# A minibinder against acyl-CoA thioester hydrolase from Treponema

Target sequence: MKKTEKQIEEEVVFNVEFYDVDSMKIVYHGKYVKYMEKARCALLNKIGYTYLDMDETGYSFPVVDIKLKYVRSLRFGDRARVKAILLEYENCLKIKYEIYNDKTGELTTRCESTQMVVEVATGETKFVCPDVFIERVRKLL

Starting binder sequence: MDYERIYRQTREFLEKKGRRIKKSKFRERLRLFLKFELERRGIELDEEEFERLFERFFEELWDRYFR

Folding the sequences together gives this model.
């Protein structure tokens, strides 16, 4: 993707819950995948091509790769702000995430997810994302 | 076996993009696509075997389009 002035991004803000943390009141490292999912759903909603739309158009977008770099911890009582930034949309769905402690403003975690496209009826992997998805993304650029 | 479908999809993409896609970017996208496809079919290759298959696929596609 060529760098442009306009990025497609969306944010979600929520409290760290008791069930997110371990006995030290620190967010369990695996829970960050759920935080990513919350932000991804918001981003897809902004694009206008949600998981429901994927199902209705006959595609699935399985996650094939996740990368996380933990910089600082989130704790029970913190407020997480998760920004999802669309990186790639033509041949895969690639999203970068930045997770901040909303109270301190500090970056806590950098993430990236990659999803491929599978046509449900055939089971075939698609090298190009669905036309409707690409069109909706391009409308926002 | 089903490599013909992979060739058709990737060739169609290259034909639409023309010279607007960098070789390194296409290589990255094709690698991801091929690795996922093999995984879904239950085909296990060690890293060396995969790289040899991938390089053959990439060179054939790239040469065909940009020859």
């Amino acid at each position: 993707m060529k760098k442009t002035e306009k990025q497609i991004e969306e944010e979600v803000v929520f409290n760290v819950e008791f069930y997110d943390v371990d006995s030290m009141k620190i967010v369990y490292h695996g829970k960050y995948v759920k935080y990513m999912e919350k932000a991804r759903c918001a981003l897809l909603n902004k694009i206008g091509y949600t998981y429901l739309d994927m199902d209705e158009t006959g595609y699935s977008f399985p996650v094939v790769d996740i990368k996380l770099k933990y910089v600082r911890s989130l704790r029970f009582g913190d407020r997480a702000r998760v920004k999802a930034i669309l990186l790639e949309y033509e041949n895969c769905l690639k999203i970068k995430y930045e997770i901040y402690n909303d109270k301190t403003g500090e970056l806590t975690t950098r993430c990236e997810s990659t999803q491929m496209v599978v046509e449900v009826a055939t089971g075939e992997t698609k090298f190009v994302c669905p036309d409707v998805f690409i069109e909706r993304v391009r409308k926002l650029l | 076996m089903d490599y013909e479908r992979i060739y058709r999809q990737t060739r169609e993409f290259l034909e639409k993009k023309g010279r607007r896609i960098k070789k390194s970017k296409f290589r990255e996208r094709l690698r991801l696509f091929l690795k996922f496809e093999l995984e879904r079919r239950g085909i296990e290759l060690d890293e060396e075997e995969f790289e040899r298959l991938f390089e053959r696929f990439f060179e054939e596609l790239w040469d065909r389009y940009f020859r």

The site on the hydrolase consisted mostly of loops. Binder helices 1 and 2 met the target stretch from G123 to V128, including the aromatic ring of F127. Helix 2 also covered the nonpolar target residues V64, M116 and V118, while the target's E88, E90, K94 and E124 supplied charged partners.

All structures and effects on binding described here came from a predictive model, not from laboratory experiments. Each mutant was made from the best design so far, called the parent, and compared with it. All replacements were in the binder.

## The face of helix 2 and its polar neighbours

The first mutant, E to W at position 28 with E to Y at position 37, was expected to leave binding about the same, and the parent was kept. On helix 2, W28 packed against target K94 where glutamate had formed a salt bridge. Y37 still lay against target T125 but lacked the hydrogen bond to it, and binder R5 stopped packing on target E124. The larger rings may have compensated for the lost polar contacts.

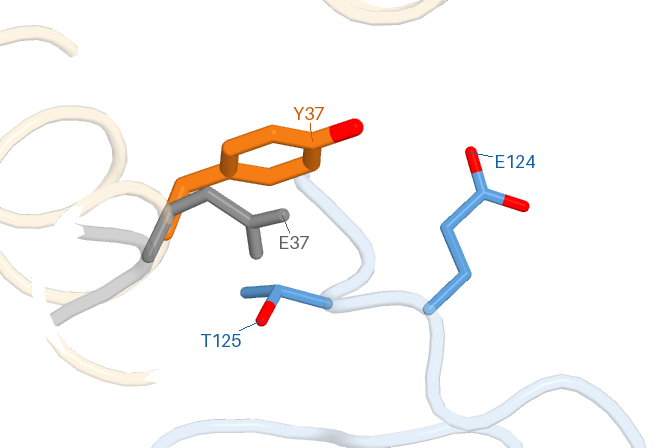
E to Y at position 37 is shown near target E124 and T125, with the old side chain gray, the new one orange and target residues blue. The close-ups each come from a single predicted structure, whose polar contacts are dashed; some don't hold up in repeat predictions, and the text doesn't count them.

Replacing D with K at position 2 and F with I at position 33 was expected to hurt greatly. Binder D2, in a loop, had no lasting contact with the target, whereas F33 on helix 2 had rested against target M116, T125, K126 and F127. The mutant could not be placed reliably. A short, branched isoleucine probably could not cover the same surface as the ring, although the replacements were not separated.

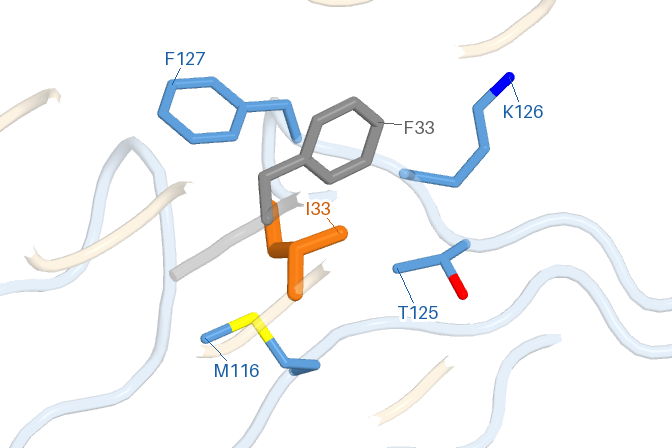
F to I at position 33 is shown among target M116, T125, K126 and F127.

R to K at position 5, paired with L to M at position 30, was expected to hurt. R5 on helix 1 had packed against target E124 and formed a salt bridge with it, while L30 on helix 2 had only grazed target F127. Both replacements were chemically mild, and with no dependable model of the complex the loss went unexplained.

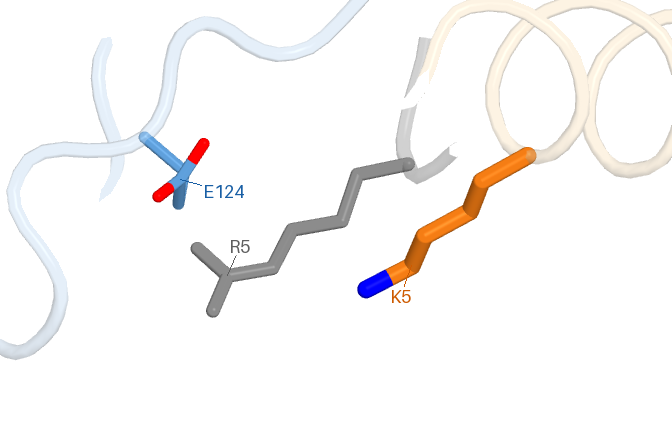
R to K at position 5 is shown beside target E124, with the mutant laid onto the parent's pose.

Little change in binding was expected from L to F at position 30 with R to K at position 40, so the parent stood. F30 remained at the fringe of target F127. On helix 2, K40 preserved arginine's hydrogen bond to the backbone of target G123 and exchanged packing on target V118 for a hydrogen bond to T125. Either long, basic side chain seemed able to serve there.

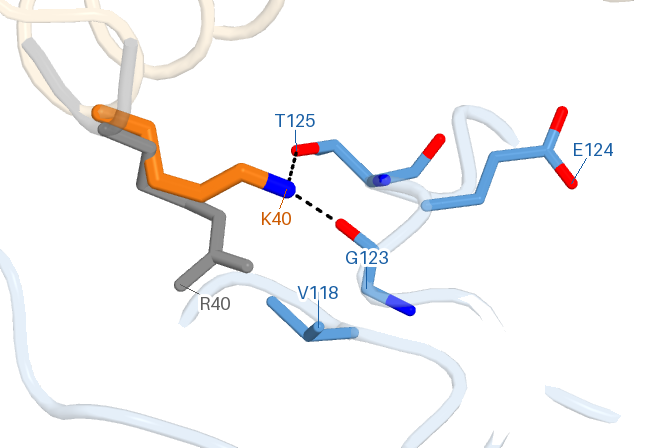
R to K at position 40 is shown with target V118, G123, E124 and T125.

A mutant combining R to E at position 29 with L to F at position 30 was expected neither to help nor to hurt, and was not carried forward. R29 on helix 2 had formed a salt bridge with target E88 and a hydrogen bond with target N91. E29 lost both and brought a like charge near E88, yet packed against E88, N91 and F127. Binder F30 stayed marginal, and R5 lost its salt bridge to target E124. Packing at position 29 therefore appeared to matter more than charge.

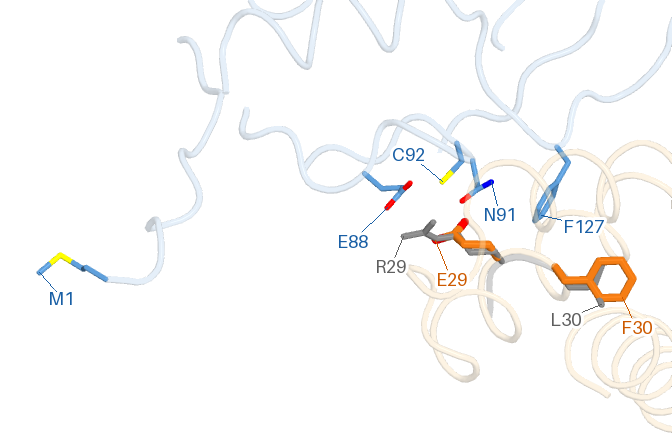
R to E at position 29 and L to F at position 30 are shown near target E88, N91 and F127.

Together, R to V at position 5, F to L at position 36 and R to P at position 40 were expected to hurt severely. No trustworthy binding arrangement emerged. In the parent, F36 on helix 2 had covered target V64, M116, V118 and T125. Leucine offered less surface, valine could not form a salt bridge with target E124, and proline could neither donate a hydrogen bond to target G123 nor sit easily in a helix. Any of these might have contributed.

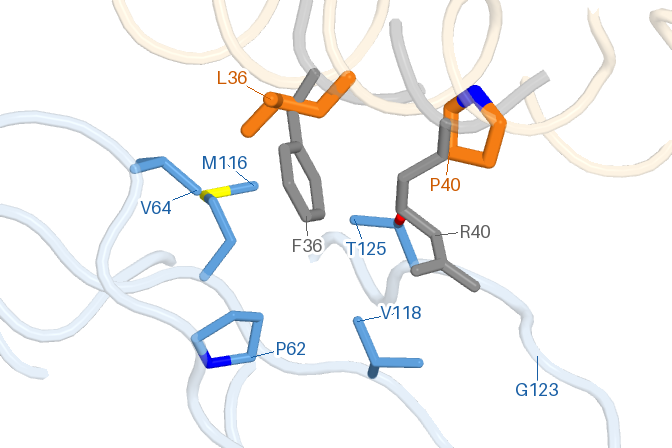
F to L at position 36 and R to P at position 40 are shown with target V64, M116, V118, G123 and T125.

## Around target N91 and F127

The mutant with F to Y at position 13, R to F at position 29 and F to I at position 57 was expected to help greatly, and it became the parent. Y13 on helix 1 retained the ring's packing against target N91, F127 and V128 and added a hydrogen bond to N91. F29 gave up arginine's polar bonds and lay against target E88, N91 and F127. Position 57, on helix 3, had no persistent target contact before or after. The added hydrogen bond and a less flexible, nonpolar neighbour for F127 were plausible sources of the gain, but no replacement was tested alone.

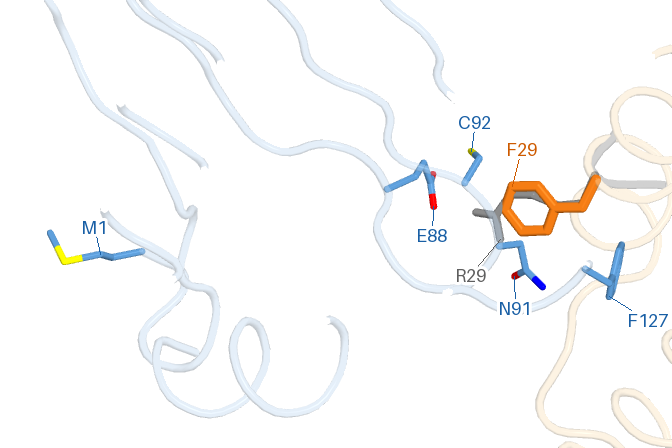
R to F at position 29 is shown beside target E88, N91, C92 and F127.

Y to L at position 13, F to I at position 33 and R to W at position 40 were jointly expected to hurt badly. The mutant's position on the target was uncertain. It lacked two rings that had touched target F127, including the tyrosine bonded to N91, and carried a bulky indole where arginine had reached target G123. Lost aromatic packing was a likely contributor.

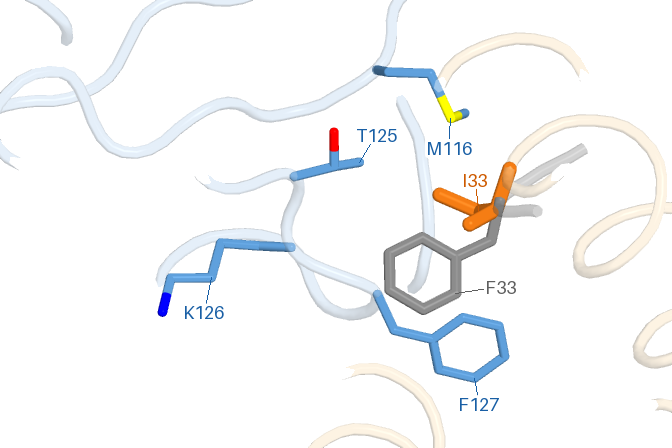
F to I at position 33 is shown against target M116, T125, K126 and F127.

Binding was expected to suffer heavily from E to Q at position 28 with F to V at position 33. Again no reliable complex was obtained. Glutamine could not keep the salt bridge to target K94, but the first mutant had lost that bridge without evident cost. Suspicion thus fell mainly on valine, which was much smaller than the ring it replaced.

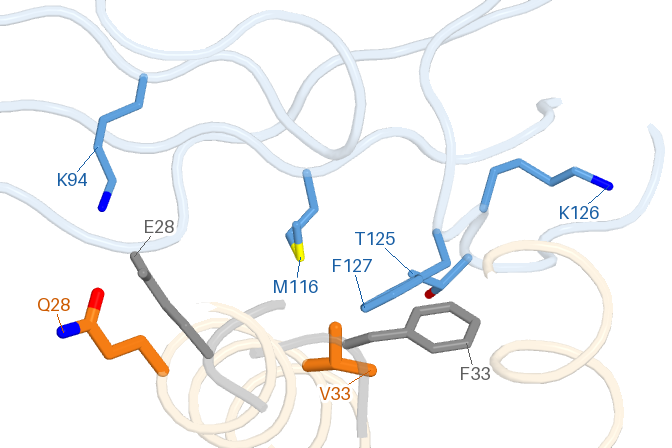
F to V at position 33 and E to Q at position 28 are shown with target K94, M116, T125, K126 and F127.

The pairing of Y to R at position 13 with F to H at position 33 was expected to hurt greatly. Histidine retained a flat ring, though a smaller and more polar one, and arginine introduced a charge where tyrosine had met target F127 and V128. Both may have suited this largely nonpolar surface poorly, but the placement was too uncertain to reveal new contacts.

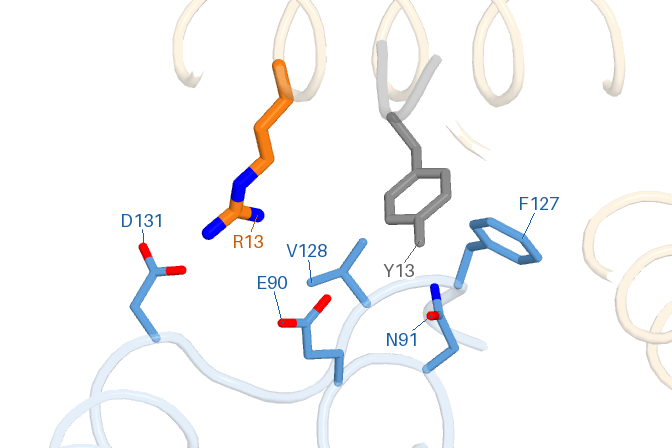
Y to R at position 13 is shown near target E90, N91, F127 and V128, with the mutant laid onto the parent's pose.

## The outer surface and the rim at target E124

K to R at position 23 with R to E at position 64 was expected to help, and both replacements were carried forward. These binder positions, on helices 2 and 3 respectively, made no sustained contact with the target in either form. The contacts did not explain the gain.

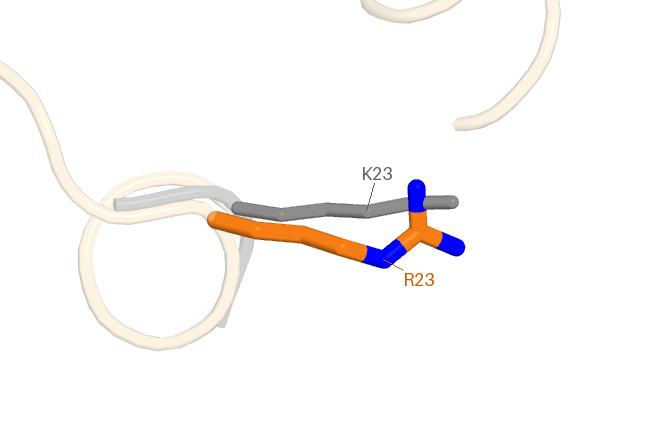
K to R at position 23 is shown, with no target residue close enough to be drawn.

Changing R to S at position 5 and E to D at position 37 was expected to help, making this mutant the parent. S5 formed a hydrogen bond with target E124, against which R5 had by then only packed. D37 kept the hydrogen bond to target T125 and added packing there. Meanwhile, binder Q9 gained packing on target K126 and lost a hydrogen bond to E124. Short polar side chains may have fitted this rim more closely, though their separate shares were unknown.

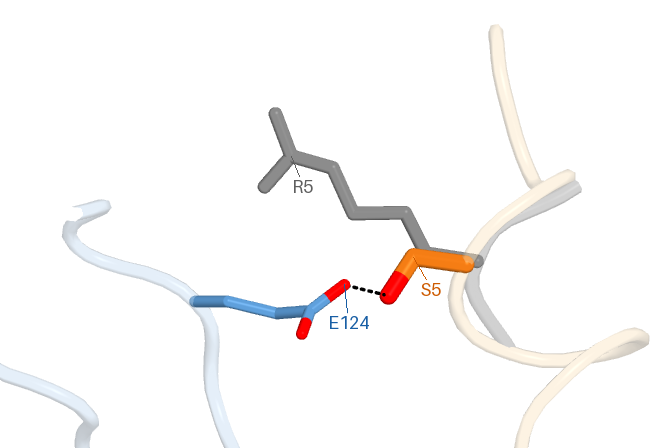
R to S at position 5 is shown beside target E124.

## From target V64 to F127

The mutant carrying K to Q at position 25, F to M at position 29 and F to R at position 33 was expected to hurt sharply. Q25 on helix 2 lost lysine's salt bridge to target E88, and M29 touched only target F127. R33 kept the ring's packing partners and even added hydrogen bonds to target T125 and K126, but binder Y13 lost its bond to target N91 and its packing on V128. The new bonds apparently did not repay these losses and the likely cost of sheltering a charge from water.

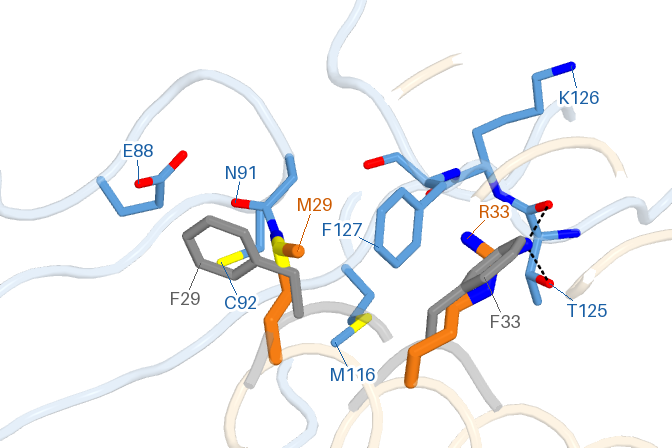
F to R at position 33 and F to M at position 29 are shown with target E88, N91, M116, T125, K126 and F127.

F to I at position 26, alongside L to F at position 30, was expected to hurt. F26 on helix 2 had packed against target F127, which both I26 and F30 scarcely reached. Binder S5 gained packing on target E124. Since F30 had appeared in two neutral mutants, the lost ring at position 26 was the likelier cause.

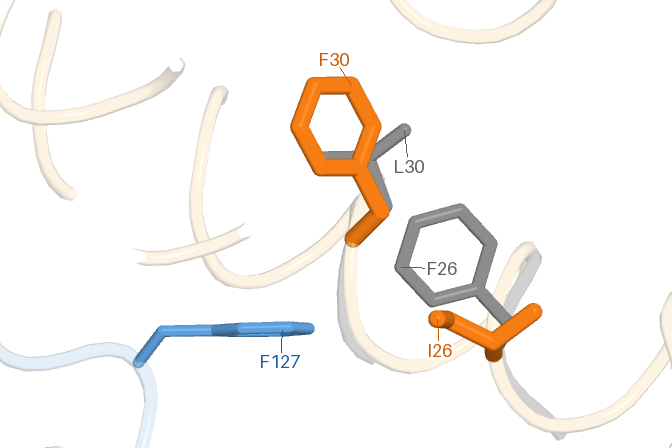
F to I at position 26 and L to F at position 30 are shown around target F127.

Considerable harm to binding was expected from T to Y at position 10 with F to H at position 36. On helix 1, Y10 extended threonine's contact with target F127 to V128 and N91, hydrogen-bonding to the latter. H36, however, lost the parent's packing on target P62 and V118. Binder Y13 and R19 gained polar bonds to target E90, with R19 also nearing the like charge of target R138, while binder S5, R8 and Q9 lost bonds to target E124 or T125. The pattern suggested that the binder had shifted, gaining at one edge at the expense of the other.

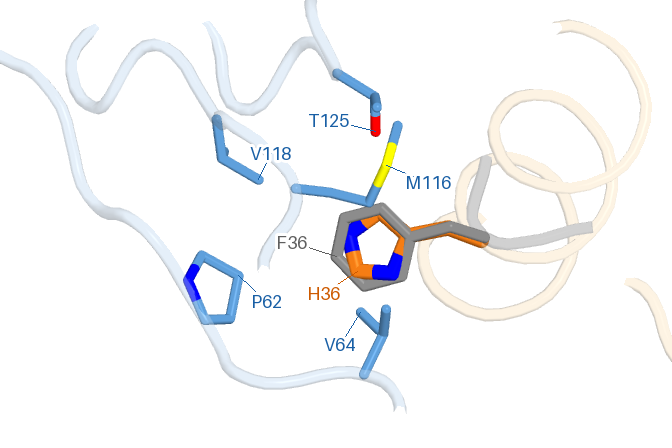
F to H at position 36 is shown among target P62, V64, M116, V118 and T125.

With F to M at position 26 and E to W at position 28, the next mutant was expected to hurt binding. M26 still met target F127, and W28 traded the salt bridge for packing on target C92 and K94. Binder Q9 gained packing on target F127, while F29 left target E88 and touched M116. W28 had been tolerated earlier, so methionine was perhaps an imperfect substitute for ring-to-ring contact.

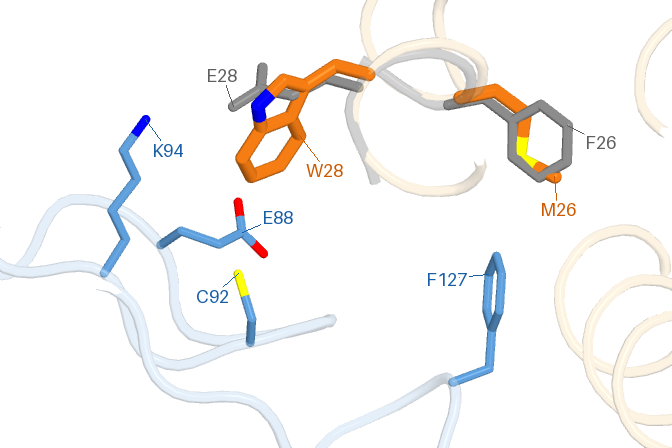
E to W at position 28 and F to M at position 26 are shown with target E88, C92, K94 and F127.

## Along helix 1

Q to D at position 9 with L to M at position 30 was expected to hurt greatly. Q9 had hydrogen-bonded to the backbone of target T125 and F127. D9 kept the bond to F127 and formed a salt bridge with target K126, but lost the bond to T125. M30 packed on F127, binder S5 lost its bond to target E124, and binder R8 approached the like charge of K126. Glutamine's ability both to donate and to accept hydrogen bonds probably suited this backbone, although M30, present in an earlier unfavorable mutant, could not be cleared.

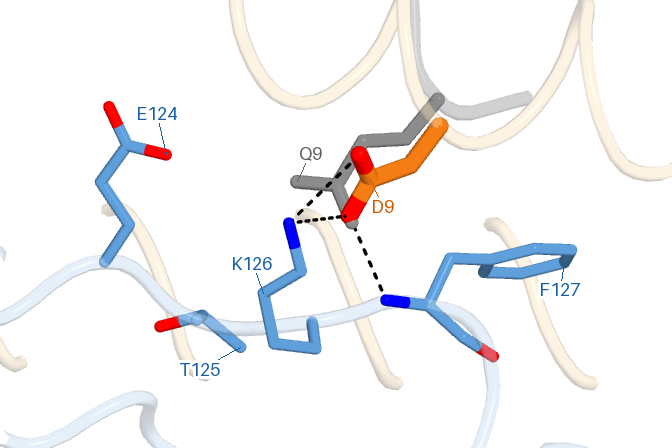
Q to D at position 9 is shown along target E124, T125, K126 and F127.

Replacing T with I at position 10 and K with Y at position 17 was expected to hurt. I10 packed against target F127 as threonine had. K17 had formed a salt bridge with target E90 despite lying near target R138, whereas Y17 found no stable partner. The bridge may have been worth more than relief from that repulsion.

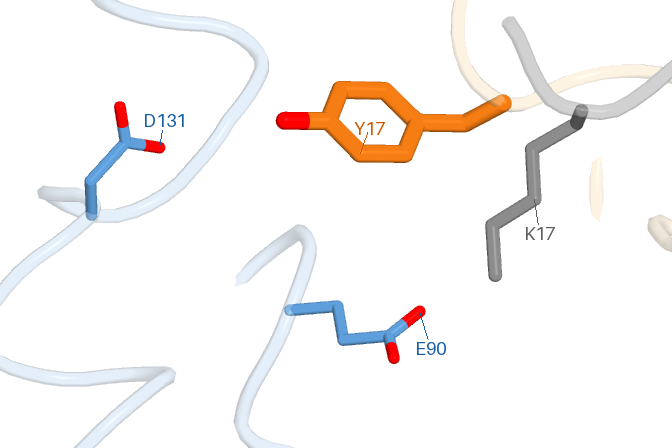
K to Y at position 17 is shown near target E90 and D131.

## The interface as a whole

The best design was the parent established by the replacements at positions 5 and 37. It differed from the start by S5, Y13, R23, F29, D37, I57 and E64, which together were expected to help binding greatly, and its interface was predicted with confidence.

Final binder sequence: MDYESIYRQTREYLEKKGRRIKRSKFREFLRLFLKFDLERRGIELDEEEFERLFERIFEELWDEYFR

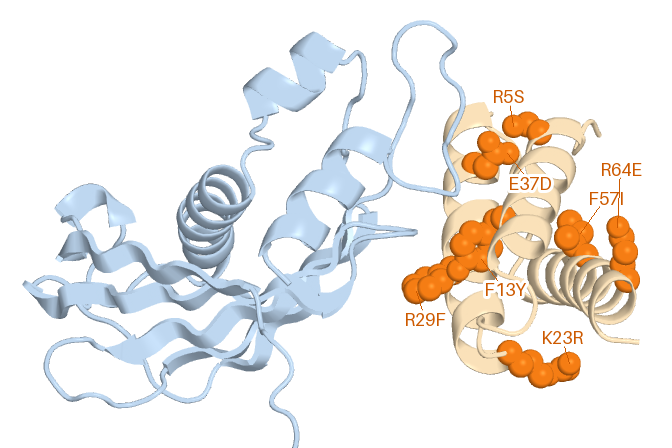
The whole final complex is shown with the target pale blue, the binder pale orange and the side chains that differ from the start as orange spheres.

The predictions favored an aromatic centre on the binder: Y13, F26, F29 and F33 around target F127, and F36 over target P62, V64, M116 and V118. Around it, they favored a glutamine at position 9 for the target backbone, short polar residues at 5 and 37 for target E124 and T125, a lysine at 17 for target E90, and a long basic residue at 40 for target G123.

They disfavored every mutant that replaced F26, F33 or F36, as well as those that removed Q9 or K17 or put proline at position 40, although each carried other replacements too. The salt bridges at positions 28 and 29 appeared dispensable. Above all, the predictions argued against giving up aromatic packing or hydrogen bonds to the target backbone in exchange for new polar contacts.